Designing a minibinder for an SCP domain-containing protein

A binder for this SCP domain-containing protein faces a surface that mixes exposed backbone, charged side chains and nonpolar groups. Whatever it covers must give up contact with water, and new interactions have to make that exchange worthwhile.

Target: MSCKKGTDDSPGTNDPPVLSTATNINNETLLKLVNDTRLAGCNCGTTVMPPFGALAWSPNLGAAAIGHSKYMASIKTLTHTSANGDNVGARVKATGYNWTSVGENTAVGQSTEVQVFNDWIKSEDHCKNIMNANFKEMGAAKTDNYWVQVFAAK

Starting binder: QRAAASSQIYFKPPQQALYNIFEIIAKNGIGEILLQNAAAGYEALEDPEKAERFLRRLEREIDEVVPDEELRRRLHEGVEELRRALEEQ

Backbone model:
Amino acid sequence: MSCKKGTDDSPGTNDPPVLSTATNINNETLLKLVNDTRLAGCNCGTTVMPPFGALAWSPNLGAAAIGHSKYMASIKTLTHTSANGDNVGARVKATGYNWTSVGENTAVGQSTEVQVFNDWIKSEDHCKNIMNANFKEMGAAKTDNYWVQVFAAK
Amino acid sequence: QRAAASSQIYFKPPQQALYNIFEIIAKNGIGEILLQNAAAGYEALEDPEKAERFLRRLEREIDEVVPDEELRRRLHEGVEELRRALEEQ
């Protein structure tokens, strides 16, 4: 059974999307796409993912996502690795978040939260991060066209 | 034009062991009931008594729900790895 896809119902609305100046995305839109899919369950590729609980937004995970999206934009490269060699676990810990589980999705080129969500959920490995029962919280950000999504649990 | 890097995920050892068990279940399409316990399982890992109750329930449900003998054996091995990881904390 396929994962629930986000729909973009409203090309041509005159209202601009609401964006957070810190993350450069509509945090609530992306979180809702994720949580609608988690609450419905889906198959990530061939992996069955039943319904799980909703994630909460974490400013700490948002901060980690902001920093890494800026780095990727500055070097124009998709990577999970910071200039100093840190991975997402180190970046999240640096915000004061002491994780027992942590994950990251990245992307480049998508224009909207719906587009990036749909591309991630279509990819088995990214879908598994979105659908992972171990995570309790999420944050995300975009710089230029570089997207970062971070998940964790304490 | 549009690209994504592979995803990344990291766990502390008990969480990794439980994740591996549920990966086997999910990839083999067995027992949605077993997978519904995933969130409760991760919460239980922080309390040794709750963790042991969860593990005993999981073992019982594996025996009840998983028809394939080899798959049951793999899942029970995963439970023993999780038990070992909890003891080493």
């Amino acid at each position: 059974m396929s994962c629930k896809k986000g729909t973009d119902d409203s090309p041509g609305t005159n209202d601009p999307p609401v964006l957070s100046t810190a993350t450069n995305i509509n945090n609530e839109t992306l979180l809702k796409l994720v949580n609608d899919t988690r609450l419905a369950g889906c198959n990530c590729g061939t992996t069955v993912m039943p319904p799980f609980g909703a994630l909460a937004w974490s400013p700490n995970l948002g901060a980690a996502a902001i920093g890494h999206s800026k780095y990727m934009a500055s070097i124009k490269t998709l990577t999970h690795t910071s200039a100093n060699g840190d991975n997402v676990g180190a970046r999240v810990k640096a915000t004061g978040y002491n994780w027992t589980s942590v994950g990251e999705n990245t992307a480049v080129g998508q224009s909207t939260e719906v587009q990036v969500f749909n591309d991630w959920i279509k990819s088995e490995d990214h879908c598994k991060n979105i659908m992972n029962a171990n995570f309790k919280e999420m944050g995300a950000a975009k710089t230029d066209n570089y997207w970062v999504q971070v998940f964790a649990a304490k | 034009q549009r690209a994504a890097a592979s995803s990344q995920i990291y766990f502390k050892p008990p969480q990794q062991a439980l994740y591996n068990i549920f990966e086997i279940i999910a990839k083999n399409g067995i027992g949605e009931i077993l997978l519904q316990n995933a969130a409760a399982g991760y919460e239980a890992l922080e309390d040794p008594e709750k963790a042991e109750r969860f593990l005993r329930r999981l073992e019982r449900e594996i025996d009840e729900v998983v028809p394939d003998e080899e798959l049951r054996r793999r899942l029970h091995e995963g439970v023993e790895e999780l038990r070992r990881a909890l003891e080493e904390q």

All structures and binding effects here are computed, with nothing measured experimentally. Each step alters the parent sequence, meaning the best design so far, and residues belong to the binder unless assigned to the target.

Problem. Good or bad for binding: E32M?

Solution. Good, by prediction. Glu32, in the second helix, has no steady partner, whereas methionine rests against target Pro50, whose nonpolar ring probably suits it. The N-terminal loop also trades contacts: Ala4 gains a backbone hydrogen bond with target Val108, while Arg2 loses its salt bridge to target Asp119. E32M is kept.

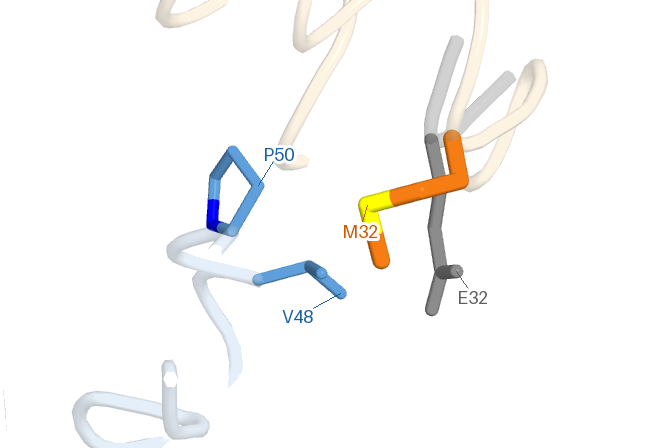
E32M beside target Val48 and Pro50, with the old side chain gray, the new one orange and target residues blue. Each close-up shows one of several predicted models, with close polar atoms joined by dashes; the text follows the consensus of the predictions, so the two can differ.

Problem. Does R2I/F11Y/F22I hurt or help binding to the target?

Solution. It is predicted to hurt greatly. Phe22, in the first helix, lies against target Met49, Pro50 and Phe52, and isoleucine keeps no steady hold there. In the strand, Tyr11 exchanges packing against target Asn134 for a hydrogen bond to target Asn132, while position 2 stays marginal. The lost aromatic packing is a plausible cause, though it is not isolated.

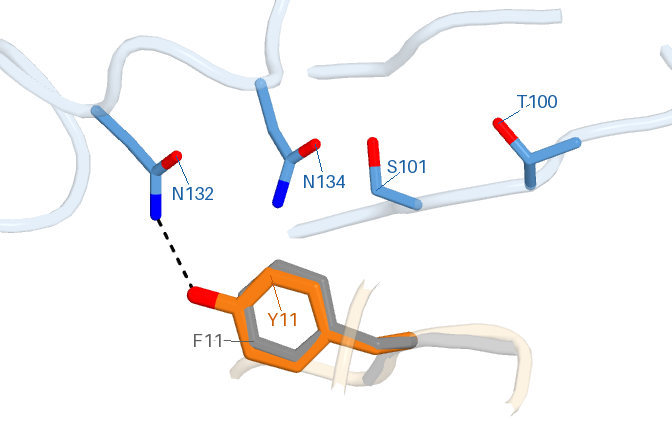
F11Y near target Ser101, Asn132 and Asn134.

Problem. After Q8E/G29R, does the binder bind more or less avidly?

Solution. More avidly, the modelling suggests. Arg29 reaches from a loop to hydrogen-bond with the backbone of target Thr46, where glycine had no steady contact. Glu8 keeps the strand's backbone bonds but brings a like charge near target Glu104, and the N-terminal loop reverses its earlier trade. Arginine seems the likelier contributor, but both substitutions enter the parent sequence.

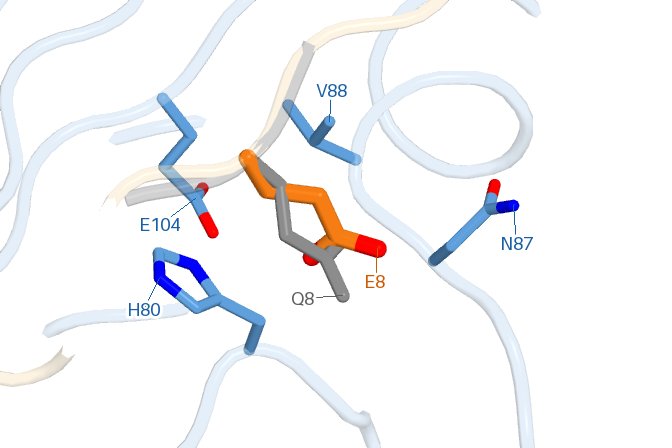
Q8E near target His80 and Glu104.

Problem. Good or bad for binding: F11T/Y42V?

Solution. Very bad, as computed. In the parent sequence, Phe11 touches target Ser101, and Tyr42 of the second helix covers target Ala133 and Asn134. With both rings replaced by small branched groups, the binder cannot be placed reliably. Either loss could be responsible.

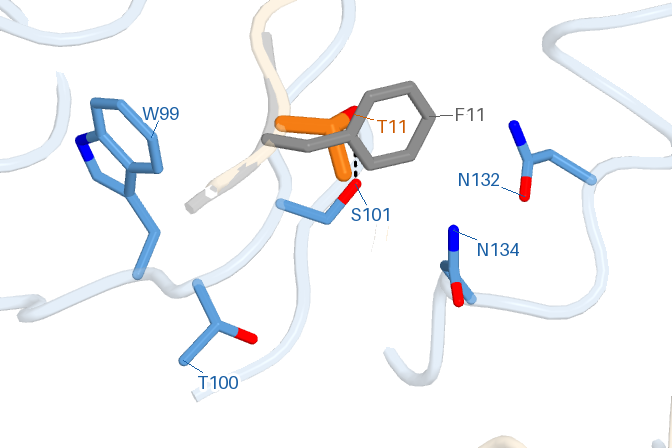
F11T near target Trp99, Ser101 and Asn134.

Problem. Does F11T alone hurt or help binding?

Solution. It hurts predicted binding severely, again leaving no trustworthy bound arrangement. Replacing Phe11 is therefore enough, perhaps because threonine covers too little of the surface around target Ser101. The separate effect of Y42V remains unknown.

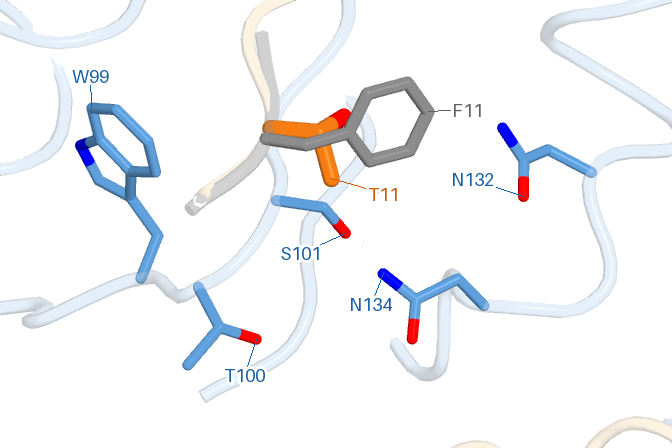
F11T beside target Thr100, Ser101 and Asn132.

Problem. After A4V/K12T, is the target bound more or less avidly?

Solution. Less avidly, by prediction. Val4 adds contacts with target Asp119, Trp120 and His126. Just past the strand, however, Thr12 loses lysine's packing against target Trp99 and Thr100 and its backbone bond to the latter. Phe22 also leaves its patch, and these losses apparently outweigh the gains.

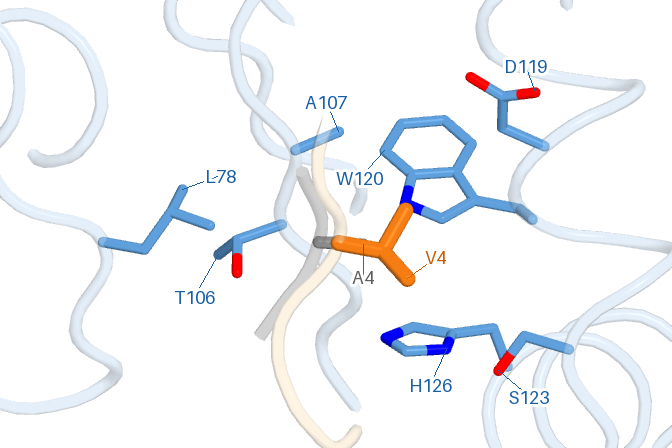
A4V among target Ala107, Asp119, Trp120 and His126.

Problem. Good or bad for binding: E8Y/Q15E/F22V?

Solution. Very bad in the model, which finds no dependable placement. In the parent sequence, Glu8 lies against target His80, Gln15 of the first helix against target Thr100, and Phe22 against the nonpolar patch around target Pro50. Shrinking Phe22 may matter, but so may the added bulk or the relocated charge.

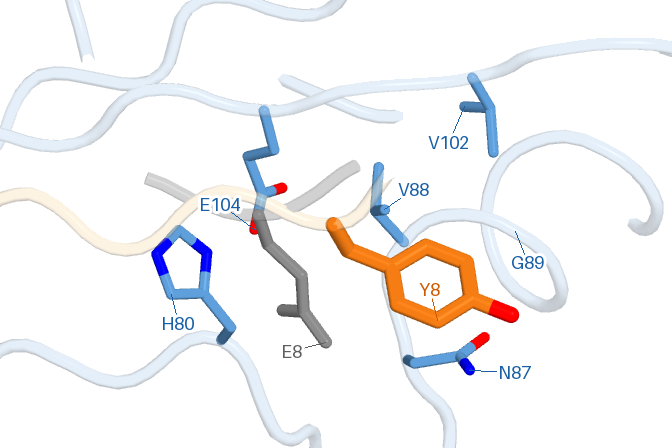
E8Y near target His80, Val88 and Glu104.

Problem. Does E8Q/I9Q hurt or help binding?

Solution. Neither, as predicted, so the parent sequence stands. Gln8 removes the like charge near target Glu104, while its strand neighbour Gln9 gives up isoleucine's packing against target Gly103 and Phe135. A gain and a loss may cancel, or both may be small.

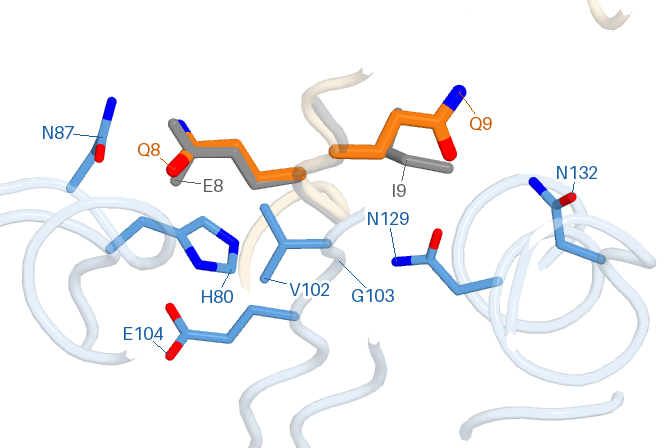
E8Q/I9Q beside target His80, Gly103 and Glu104.

Problem. After E8Q/A39G/E46K, does the binder bind more or less avidly?

Solution. More avidly, according to the computation. Gln8 again removes the like charge. In the second helix, Lys46 hydrogen-bonds to the backbone of target Lys154, where glutamate had no steady partner, and Gly39 only grazes target Phe52, on which alanine rested. Glu43 loses its salt bridge to target Lys136. The charge relief and new bond may outweigh these losses, and all three substitutions are carried forward.

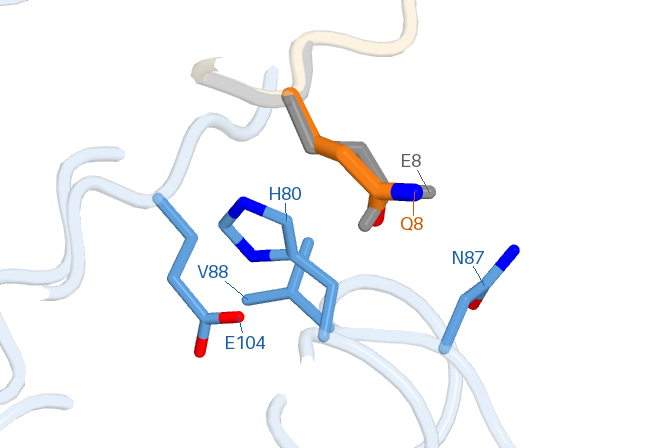
E8Q near target His80, Asn87 and Glu104.

Problem. Good or bad for binding: A4S/Q15H/R29N?

Solution. Very bad, by prediction. Ser4 loosens alanine's contact with target Ala107, and His15 only brushes target Thr100 and Asn134, where glutamine fitted closely. Asn29 still touches target Val48 but loses the bond to target Thr46, probably for lack of reach. No single substitution can be blamed.

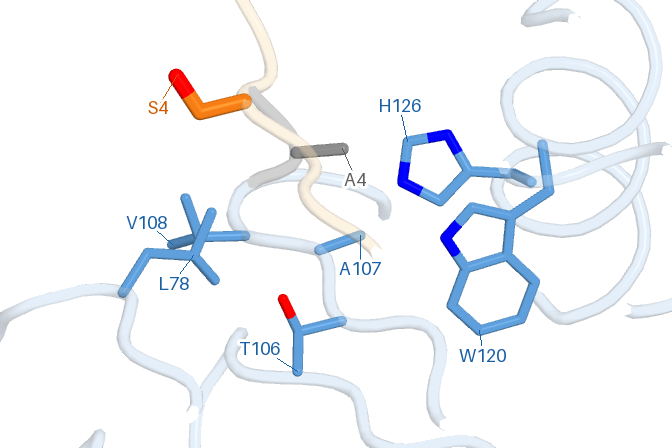
A4S near target Leu78, Thr106 and Ala107.

Problem. Does L35K hurt or help binding?

Solution. It is expected to hurt greatly. Leu35, in the second helix, sits against target Val48 and Pro50, whereas lysine finds no stable contact. Phe22 and Met32 lose packing too. This suggests that the three form a joint hydrophobic surface, poorly suited to a charge that prefers water.

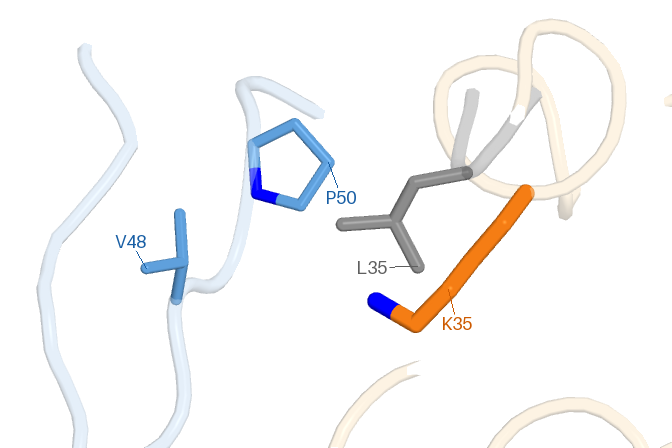
L35K beside target Val48 and Pro50.

Problem. After Q8R/L35I, is the target bound more or less avidly?

Solution. Far less avidly, the model indicates. Arg8 preserves glutamine's contacts, but Ile35 merely skims target Pro50 and Phe52, and the N-terminal loop rearranges its hydrogen bonds. Isoleucine branches closer to the backbone than leucine, so shape may matter alongside hydrophobicity, although a cost from arginine is not excluded.

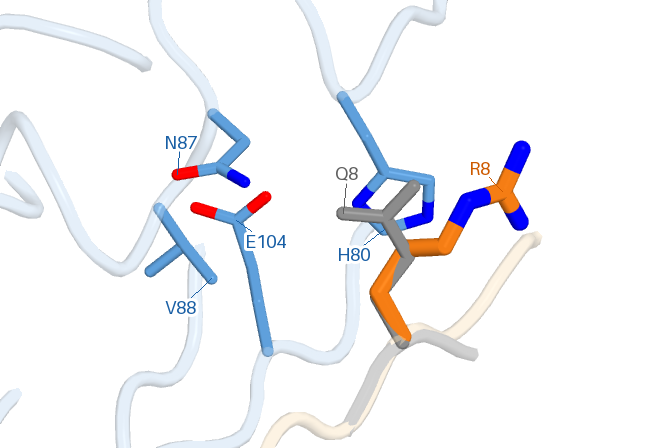
Q8R near target His80 and Glu104.

Problem. Good or bad for binding: Q8L/Y19T?

Solution. Very bad, as modelled. Leu8 retains the backbone bonds to target Glu104 and Asn129. In the first helix, Thr19 replaces tyrosine's light contact with target Lys128 and Asn132 with a hydrogen bond to target Asn134, yet Phe22 and Ala4 lose their packing. Tyrosine may help position its neighbours, though it is not tested alone.

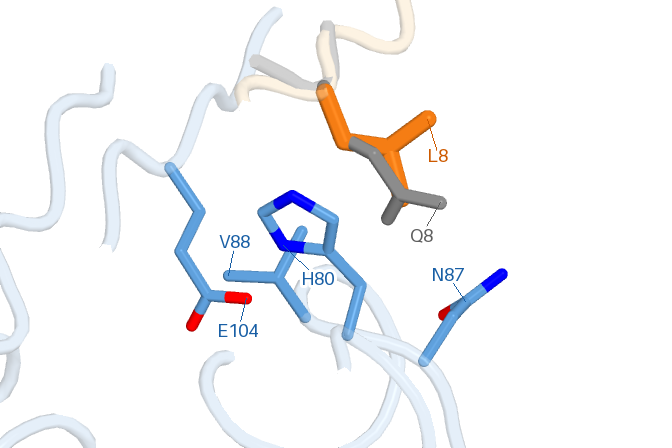
Q8L near target His80, Val88 and Glu104.

Problem. Does R2H/S6R/Y19H hurt or help binding?

Solution. It hurts badly in the prediction. His2 turns the salt bridge with target Asp119 into a hydrogen bond, while Arg6, in the same loop, gains a bridge to target Asp125. His19 remains peripheral, but Phe22 and Met32 lose nonpolar contacts, which the new ion pair seemingly cannot replace.

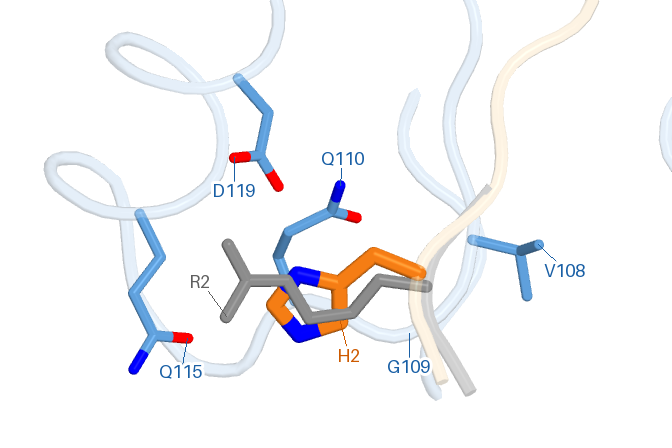
R2H near target Gly109, Gln110 and Asp119.

Problem. After I9F/Y10N/F22Q, does the binder bind more or less avidly?

Solution. Far less avidly, as computed. Phe9 fails to reproduce isoleucine's packing. Asn10 keeps the strand's backbone bond to target Val102 and contact with target Trp99, but loses tyrosine's packing against target Asn87, Val88 and Val102. Gln22 leaves the nonpolar patch and bonds to target Asn134. Poorer burial at several places is the likely cost.

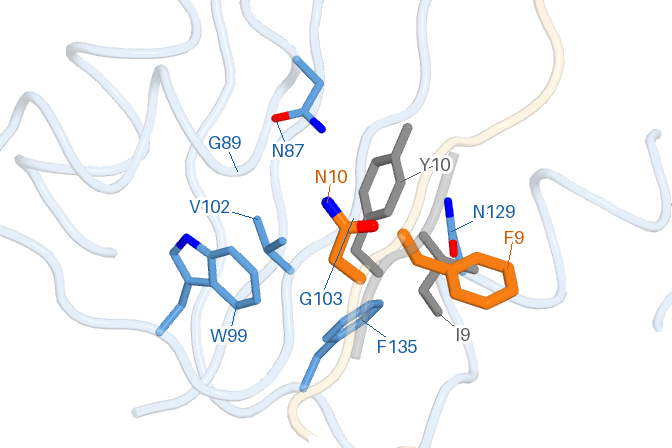
I9F/Y10N among target Asn87, Trp99, Val102 and Phe135.

Problem. Good or bad for binding: Y19H/F22L?

Solution. Very bad, by prediction. His19, like tyrosine, hardly meets the target. Leu22 loses phenylalanine's hold on target Met49 and Phe52, and Met32 and Leu35 shed contacts as well. Leucine may lack the ring's reach and flat face, although Y19H could share responsibility.

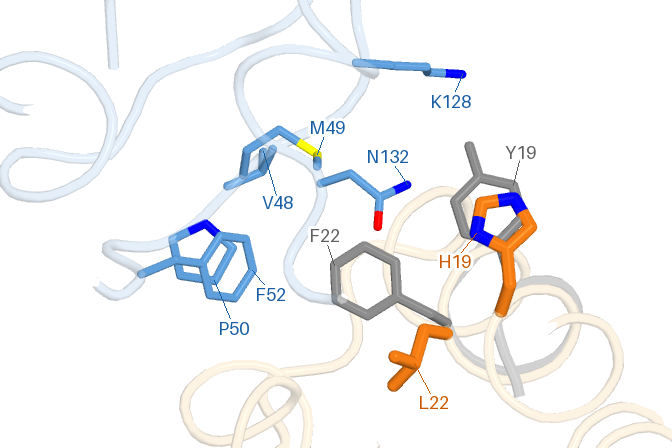
Y19H/F22L near target Met49, Phe52 and Asn132.

Problem. Does K27Q hurt or help binding?

Solution. Neither: predicted binding looks unchanged, and the parent sequence stays. Lys27, in the first helix, sits near the like charge of target Lys128, which neutral glutamine only brushes. Water may already screen that repulsion.

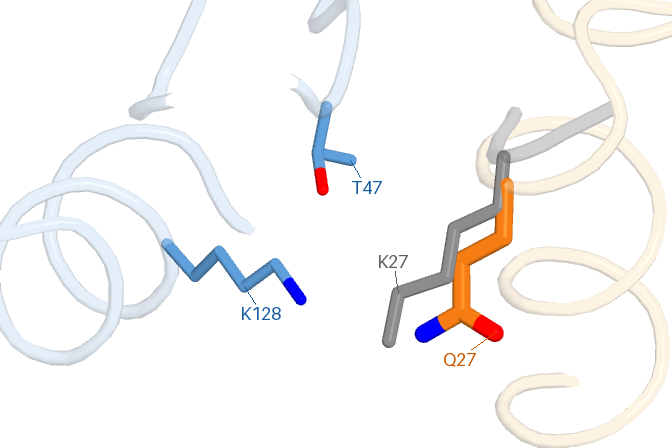
K27Q near target Thr47 and Lys128.

The best design overall carries G29R/E32M/A39G/E46K and is predicted to bind far better than the start.

Final binder: QRAAASSQIYFKPPQQALYNIFEIIAKNRIGMILLQNAGAGYEALKDPEKAERFLRRLEREIDEVVPDEELRRRLHEGVEELRRALEEQ

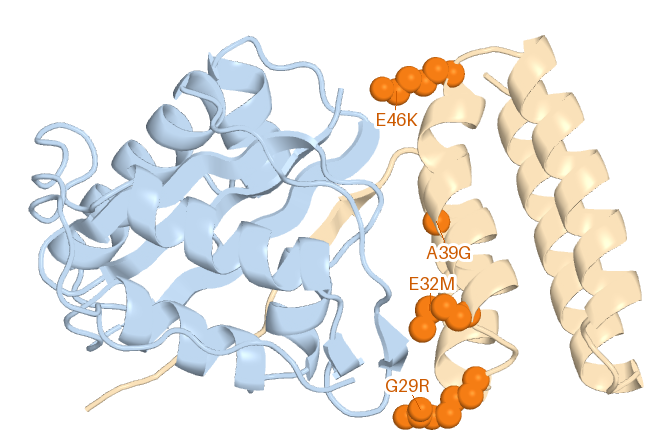
The final complex, with the target pale blue, the binder pale orange and side chains that differ from the start as orange spheres.

The predictions favor a binder whose residues 8 to 12 form backbone bonds with target Glu104, Val102 and Thr100. Phe11 has the clearest support in this stretch, while the case for aromatic Tyr10, long Lys12 and neutral Gln8 rests on combined substitutions. Position 9 appears more tolerant.

They also favor covering target Val48, Met49, Pro50 and Phe52 with aromatic Phe22 and nonpolar Met32 and Leu35, perhaps supported by Tyr19. Long, basic Arg29 and Lys46 accompany improvements and reach the target's backbone. The changes to avoid are shrinking the interface rings, putting a charge at position 35, and accepting a new polar contact at the expense of this hydrophobic packing.